Target, a ricin B lectin domain-containing protein from Mycenaceae: MTLSFISIFLASAFLNSQVNAQQPPLAGQTVQFRTGLSDGEWPTGGCLSASSNADGAAVVIEMCSAPTAANSWVVPNGNNADGPLQIFGDKCLDVTDGVDADGTKLQIWTCASGNTNQLWEPEFGSVGNIVWVGMNKCVDLTDGNTANGNQLQVWDCDTSNPNQIWGVSIVD

Starting minibinder: MEERLLSFMQWKVNGVEYLVKTFVKGTKLILKAYNEDGELVAEGSLKFPANDPKKDTDAAYNVVAPELVEKLEALQ

Predicted structure:
């Protein structure tokens, strides 16, 4: 085995793991989700954030900066796997009343096992989307508006829709 | 034709952090790696067939991404 073969094997295994399992979010990892519409403002720009630590609190865009409890999401099952998106230790990203319609607003709510309103698949590969499992709806930046306080929604998934493009940065 | 952002991600390659942005321009997938100072330090691209856009861009990503890792490793 030459050094070239070893490097190729390690790179391929690492990238296959990173594209599927090593690519953020990794299982149990804490991350910020950043809107693609403000990617040119790195390291700032807009982050998926909770407006407060309470059931029914709106999930909004807020300026990213140093990680806070309000913009840091735990992804227990990682990329390309179904699971909750957790914040504040006991709250989860939640589709308000579970209404399967374009424009339904996003909130946080106490995490509950088996609650399909809280079941997400982060799909980060060539395109970065956050999918509401079973509903063909994605986390969507309402009206493409990156202003602080703009509440997020779900909308039919469309990989060409810039309102549904998200990037990931690592907290931990 | 203008590049359209598809995703972006922090990568860690041998302990060094990069911001990697993924773009499409027509039928060309482009990955750009920026260092912590915001400088473009490496990129890769691949044309893909336009038969099934999502599937074809994912396949191109799986070719370009490992090649870009190798380029970043070579800079270290």
């Amino acid at each position: 085995m030459t050094l070239s073969f070893i490097s190729i094997f390690l790179a391929s295994a690492f990238l296959n793991s990173q594209v599927n399992a090593q690519q953020p979010p990794l299982a149990g990892q804490t991350v910020q989700f950043r809107t693609g519409l403000s990617d040119g403002e790195w390291p700032t720009g807009g982050c998926l954030s909770a407006s407060s630590n309470a059931d029914g609190a709106a999930v909004v865009i807020e300026m990213c900066s140093a990680p806070t409890a309000a913009n840091s999401w735990v992804v227990p099952n990682g990329n390309n796997a179904d699971g909750p998106l957790q914040i504040f230790g006991d709250k989860c990203l939640d589709v308000t009343d579970g209404v399967d319609a374009d424009g339904t607003k996003l909130q946080i709510w106490t995490c509950a096992s088996g609650n399909t309103n809280q079941l997400w698949e982060p799909e980060f590969g060539s395109v970065g989307n956050i999918v509401w499992v079973g509903m063909n709806k994605c986390v969507d930046l309402t009206d493409g508006n990156t202003a602080n306080g703009n509440q997020l929604q779900v909308w039919d998934c469309d990989t060409s829709n810039p309102n549904q493009i998200w990037g990931v940065s690592i907290v931990d | 034709m203008e590049e359209r952002l598809l995703s972006f991600m922090q990568w860690k390659v041998n302990g060094v952090e990069y911001l990697v942005k993924t773009f499409v321009k027509g039928t060309k997938l482009i990955l750009k790696a920026y260092n912590e100072d915001g400088e473009l330090v490496a990129e890769g691209s691949l044309k893909f067939p336009a038969n099934d856009p999502k599937k074809d861009t994912d396949a191109a990503y799986n070719v370009v991404a490992p090649e870009l890792v190798e380029k970043l490793e070579a800079l270290q």

All structures and binding outcomes here are computed predictions, not measurements.

## Round 1: L5V

Would L5V make the binder better?

Result: Probably not; it looks worse. Binder L5, in the first strand, rests against target G36 and D39. The shorter valine only grazes target D39 and I165, which suggests that this position needs leucine's reach. The starting design remains the parent sequence.

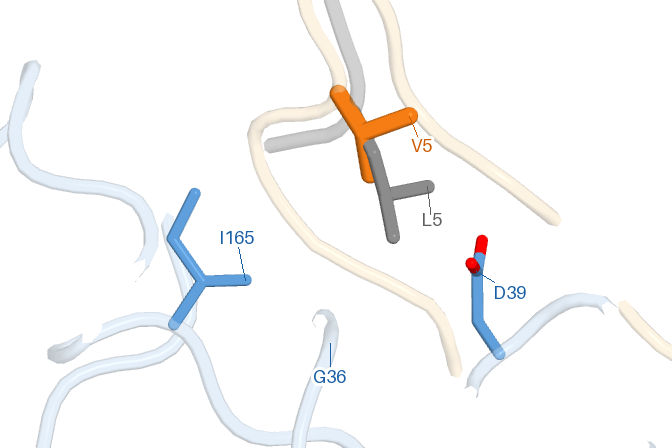
L5V near target G36, D39 and I165, with the old side chain gray, the new one orange and target residues blue. Here and below, any dashes link polar atoms that lie close in one sampled model; the text follows the consensus of the predictions, so the two can differ.

## Round 2: S7Y

What's the predicted binding verdict on S7Y?

Result: Favorable: stronger binding. Binder S7, also in the first strand, hydrogen-bonds to the backbone of target G125 and S126. Tyrosine instead lies against target F124, G125 and G128 and hydrogen-bonds to target Q23. Glycines leave the backbone exposed, plausibly offering a good seat for a flat ring. S7Y joins the parent sequence.

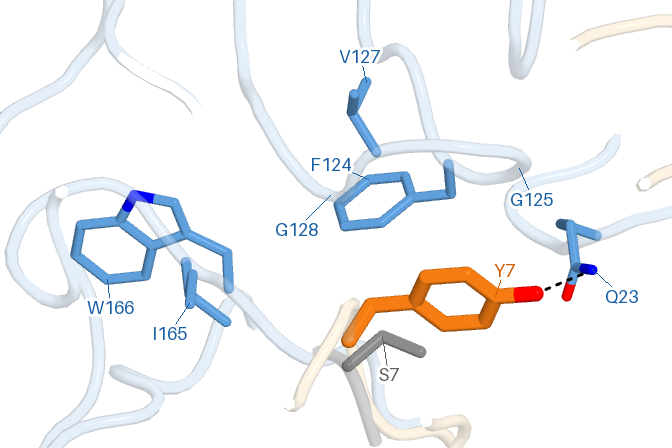
S7Y with target Q23, F124, G125 and G128.

## Round 3: L5I/T57N/Y61W/A74W

Is L5I/T57N/Y61W/A74W likely to harm binding?

Result: Yes, likely very harmful. On the binder's helix, N57 leaves target S126 for Q23 and G125, W61 reaches target N20, A21 and P24, and W74 stays off the interface. Binder I5 only brushes target D39. The binder moves and its Y7 loses the hydrogen bond to target Q23, but no single replacement can be blamed.

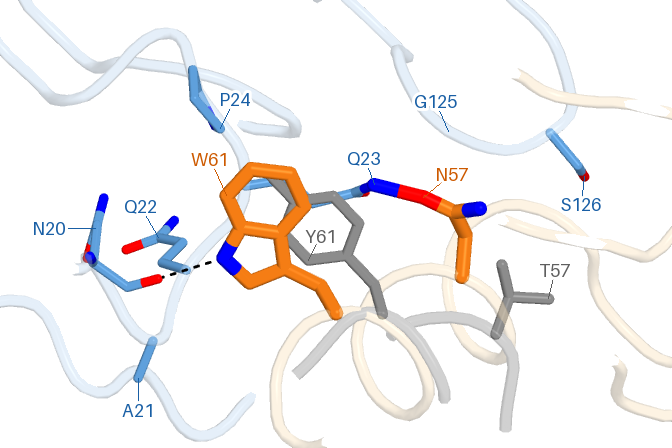
Y61W and T57N with target N20, Q23 and S126.

## Round 4: A65Q

Is it true that A65Q would be expected to impair target recognition?

Result: True, and severely. Binder A65, on the helix, has no lasting contact, whereas glutamine hydrogen-bonds to the backbone of target Q22. However, the binder resettles, separating its Y7 from target Q23 and its M9 from target F124. Those losses may outweigh the new bond.

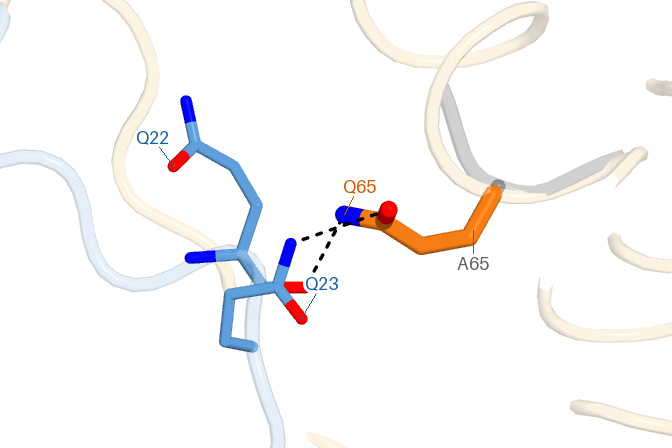
A65Q with target Q22 and Q23, the old binder laid onto the new pose.

## Round 5: Y7W/Y61L/N62I/E73L

Does Y7W/Y61L/N62I/E73L gain or lose predicted affinity relative to the parent sequence?

Result: It loses a great deal. No reliable binding arrangement emerges, so the new contacts are unknown. The variant removes binder Y7 and Y61, both of which touch target Q23, while binder N62 and E73 have little or no contact to lose. The tyrosines are the likelier cause.

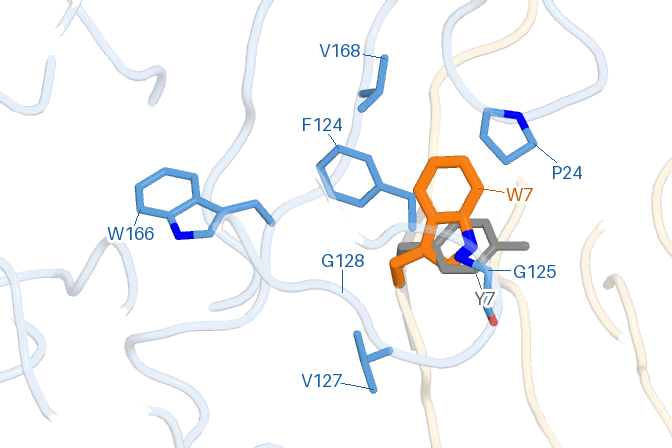
Y7W with target F124, G125 and G128.

## Round 6: Y7F

Would Y7F make the binder better?

Result: Probably not; it looks far worse. Phenylalanine keeps the ring against target F124, G125 and G128 but lacks the hydroxyl that bonds to target Q23. The binder shifts, and its helix loses contacts with target Q23 and S126. In this parent sequence, the hydroxyl apparently helps set the binder's position.

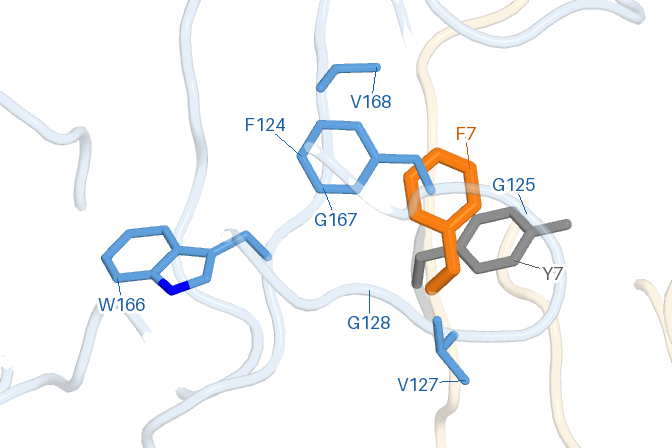
Y7F with target F124, G125 and G128.

## Round 7: L6Q/V13I/T57S

What's the predicted binding verdict on L6Q/V13I/T57S?

Result: Favorable: stronger binding. Binder S57 hydrogen-bonds to target S126, which threonine merely touched. Binder Q6 gives up leucine's contact with that serine but keeps the backbone bond to target G128, and binder I13 stays clear of the target.

As the binder adjusts, its F8 gains target W42, and its Y7 leaves target Q23 and meets G167, so the Q23 bond appears dispensable in this arrangement. The S57 bond may help, but its effect is not isolated. All three replacements enter the parent sequence.

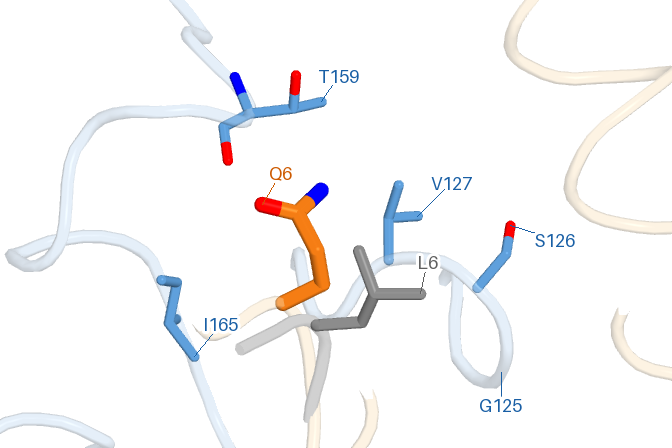
L6Q with target G125, S126 and V127.

## Round 8: Q6L/Y7S/L19V/S57T

Is Q6L/Y7S/L19V/S57T likely to harm binding?

Result: Yes, likely very harmful. Binder positions 6, 7 and 57 revert to their starting residues. Serine at 7 bonds to the backbone of target G125 but covers much less surface than the ring, and threonine at 57 loses the bond to target S126. Binder V19 still touches target W42. Undoing the earlier gains probably explains the drop.

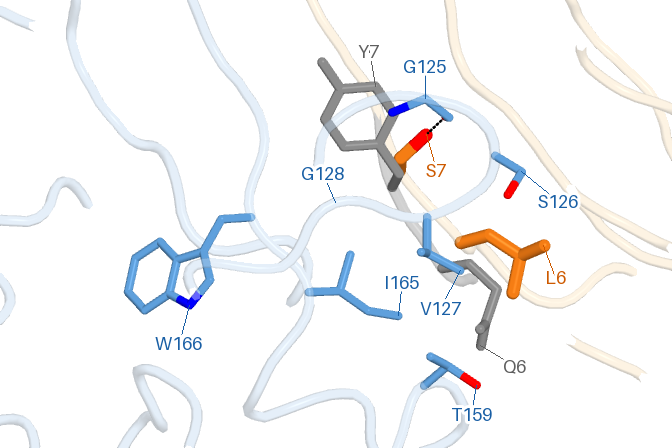
Y7S and Q6L with target G125, S126, V127 and G128.

## Round 9: F8E/M9H/T22Y/V69N

Is it true that F8E/M9H/T22Y/V69N would be expected to impair target recognition?

Result: True, and severely; the complex cannot be modelled with confidence. In the parent sequence, binder F8 nestles among target R34, T35, G36, D39, W42, W166 and G167. Glutamate would remove that ring and put a negative charge near target D39. Binder M9, T22 and V69 also touch the target, so the cause may be shared.

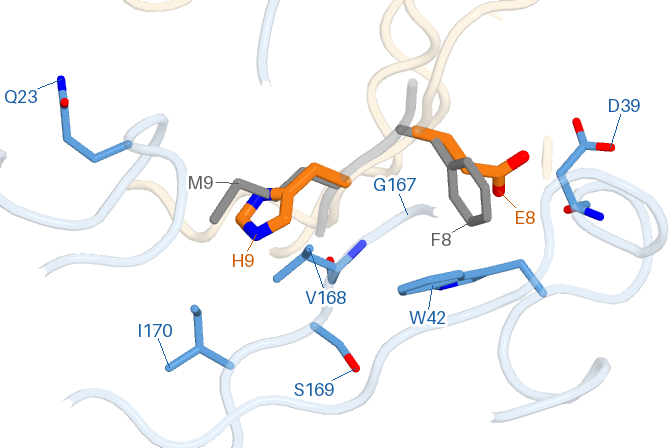
F8E and M9H with target D39, W42 and I170, the variant laid onto the earlier design's pose.

## Round 10: K21Y

Does K21Y gain or lose predicted affinity relative to the parent sequence?

Result: It loses a great deal. Binder K21, on the second strand, forms a salt bridge with target D39. Tyrosine bonds to that residue's backbone but cannot pair with its charge, and the displaced binder loses F8's contacts with target W42 and W166. A positive charge seems to matter here.

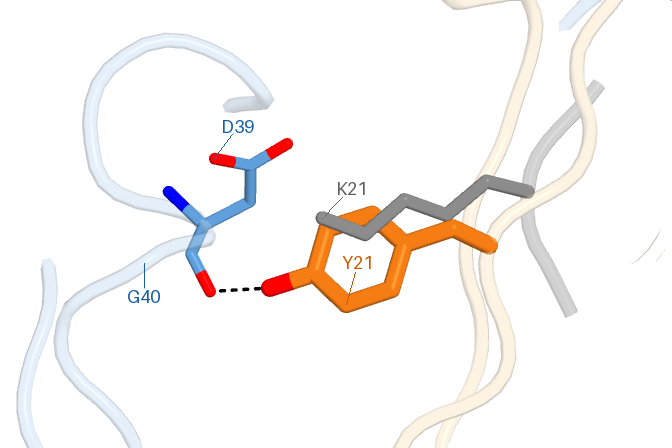
K21Y with target D39 and G40.

## Round 11: L5E/Y7L/L19I/E73R

Would L5E/Y7L/L19I/E73R make the binder better?

Result: Probably not; it looks far worse, with no trustworthy docking. Glutamate at binder position 5 would sit near acidic target D39, and leucine at 7 offers no flat ring to target G125 and G128. Either could hurt, though neither is separated from the other replacements.

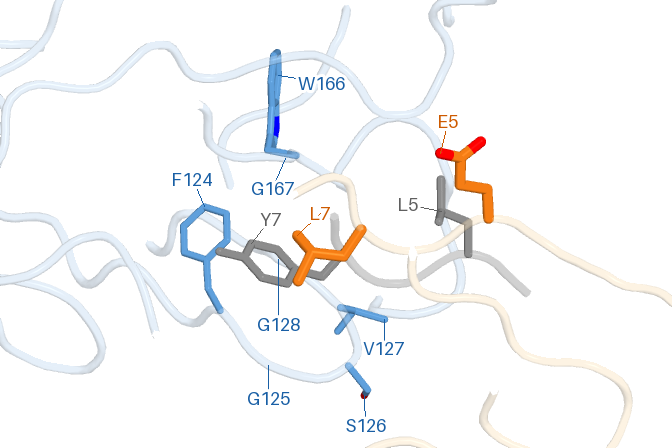
Y7L and L5E with target F124, G125 and G128.

## Round 12: Q10F/N35I/L40E

What's the predicted binding verdict on Q10F/N35I/L40E?

Result: Indifferent: no real change. Binder F10 keeps glutamine's contacts with target W42 and S169 and the backbone bond to V168, and also reaches target R34. In the binder's loops, I35 skims target W42 and E40 stays clear. Binder F8 loses target W42 and W166, so gains and losses may cancel. The parent sequence is unchanged.

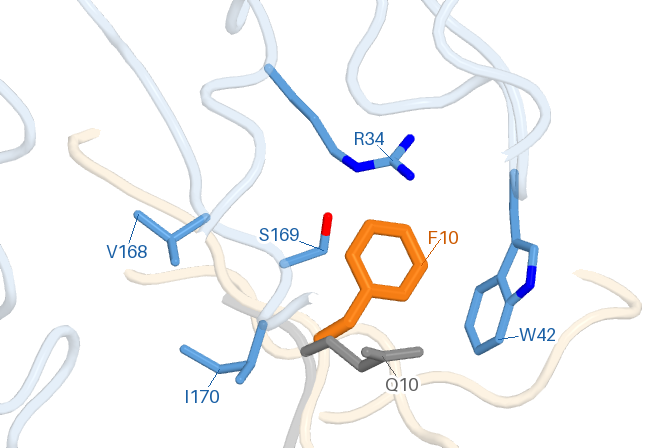
Q10F with target R34, W42, V168 and S169.

## Round 13: Y7L/T22W/Y61T

Is Y7L/T22W/Y61T likely to harm binding?

Result: Yes, likely very harmful, and the binder's placement becomes uncertain. Binder Y7, T22 and Y61 all meet the target loop at G125, with T22 bonding to its backbone. Removing two rings while introducing a bulky tryptophan probably spoils the fit around this loop.

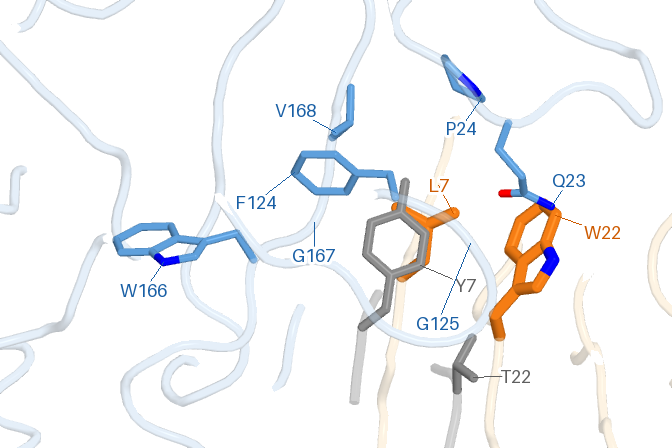
Y7L and T22W with target Q23, F124 and G125.

## Round 14: Y61L

Is it true that Y61L would be expected to impair target recognition?

Result: True, and severely. Binder Y61 covers target G125 and S126, whereas leucine reaches only G125. The binder moves, and its Y7 loses target G125 and its F8 loses target W166. The broad tyrosine on the helix seems to help keep the first strand seated.

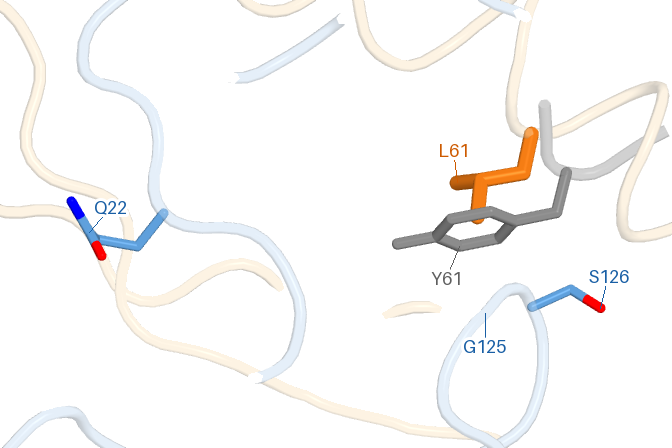
Y61L with target Q22, G125 and S126.

## Round 15: Q6E/F8Q/Q10N/E73D

Does Q6E/F8Q/Q10N/E73D gain or lose predicted affinity relative to the parent sequence?

Result: It loses a great deal, and no dependable complex is found. Binder positions 6, 8 and 10 form backbone bonds to target G128 and V168, which the new residues could in principle keep. Swapping the F8 ring for a polar side chain is a plausible cause, though it is not tested alone.

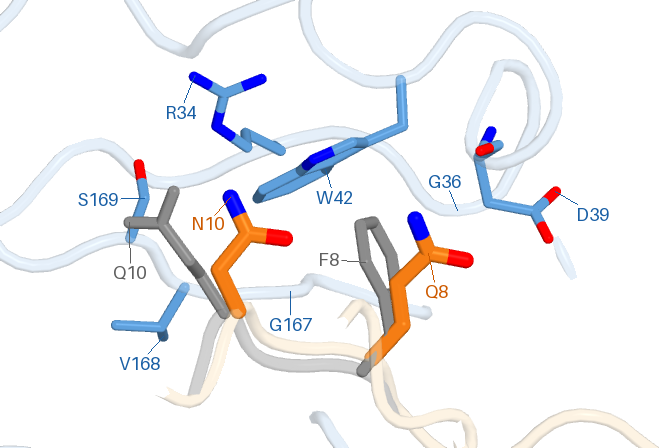
F8Q and Q10N with target D39, W42 and V168, the variant laid onto the earlier design's pose.

## Round 16: F8H/W11F/L19F/E73S

Would F8H/W11F/L19F/E73S make the binder better?

Result: Probably not; it looks far worse. Binder H8 hydrogen-bonds to target D39 but lacks phenylalanine's contacts with target T35, G36, W166 and G167. Binder F11 trades target A21 and Q22 for Q23, binder F19 still meets target W42, and binder Q6 loses its backbone bond to target G128. Polar bonds at position 8 may be a poor substitute for nonpolar coverage.

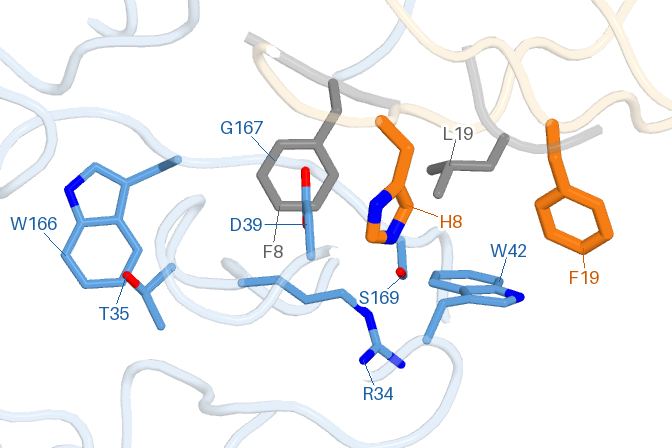
F8H and L19F with target R34, D39, W42 and W166.

## Round 17: N14I/F23Y/A42M/A65Q

What's the predicted binding verdict on N14I/F23Y/A42M/A65Q?

Result: Favorable: stronger binding. Binder I14, in a loop, adds a hydrophobic contact with target V19, while binder Y23 and M42 stay off the interface. Binder Q65 bonds to the backbone of target Q22, as in round 4, but now the binder stays in place. The different parent sequence or the accompanying replacements may account for the contrast. All four are carried forward.

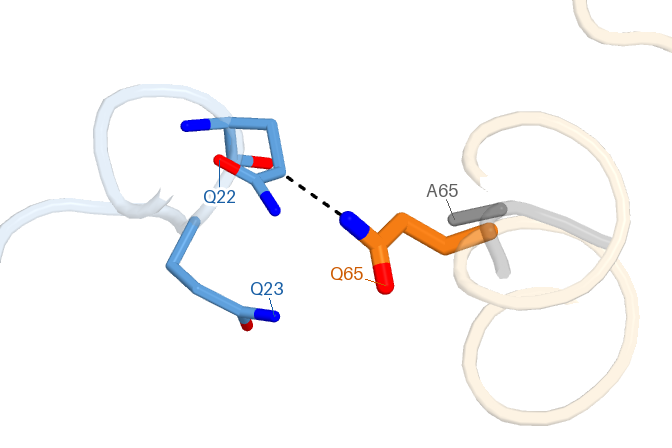
A65Q with target Q22 and Q23.

## What the target wants

The best design carries L6Q/S7Y/V13I/N14I/F23Y/A42M/T57S/A65Q and is predicted to bind far better than the start: MEERLQYFMQWKIIGVEYLVKTYVKGTKLILKAYNEDGELVMEGSLKFPANDPKKDSDAAYNVVQPELVEKLEALQ

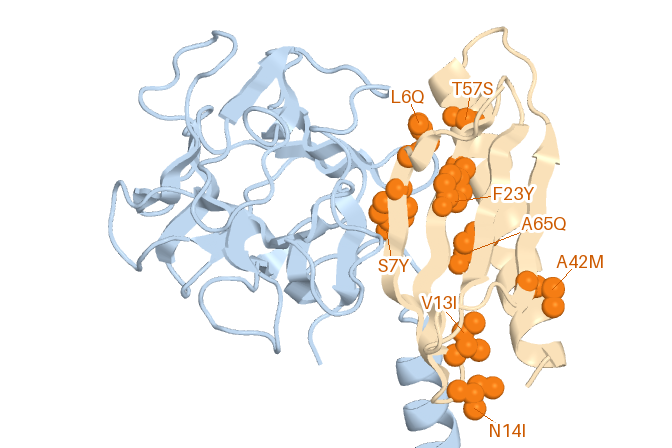
The whole final complex, with the target pale blue, the binder pale orange and side chains that differ from the start as orange spheres.

The predictions favor a first binder strand held by backbone bonds from positions 6, 8 and 10 to target G128 and V168. Along it, they favor leucine at 5, tyrosine at 7 against target F124, G125 and G128, and phenylalanine at 8 among target R34, G36, D39 and W166, although position 8 is only ever changed alongside others. Position 10 appears to accept glutamine or phenylalanine.

Around that strand, they favor binder K21 pairing with target D39 and binder Y61 covering target G125 and S126. With less certainty, they favor small hydroxyl-bearing residues at binder positions 22 and 57 beside that same loop, and isoleucine at 14 against target V19. Glutamine at 65 suits only some backgrounds.

The predictions argue against shortening binder L5, removing the charge at 21, replacing the tyrosines at 7 and 61, or making position 8 polar. They also caution against gaining a hydrogen bond at the cost of the contacts that seat the first strand.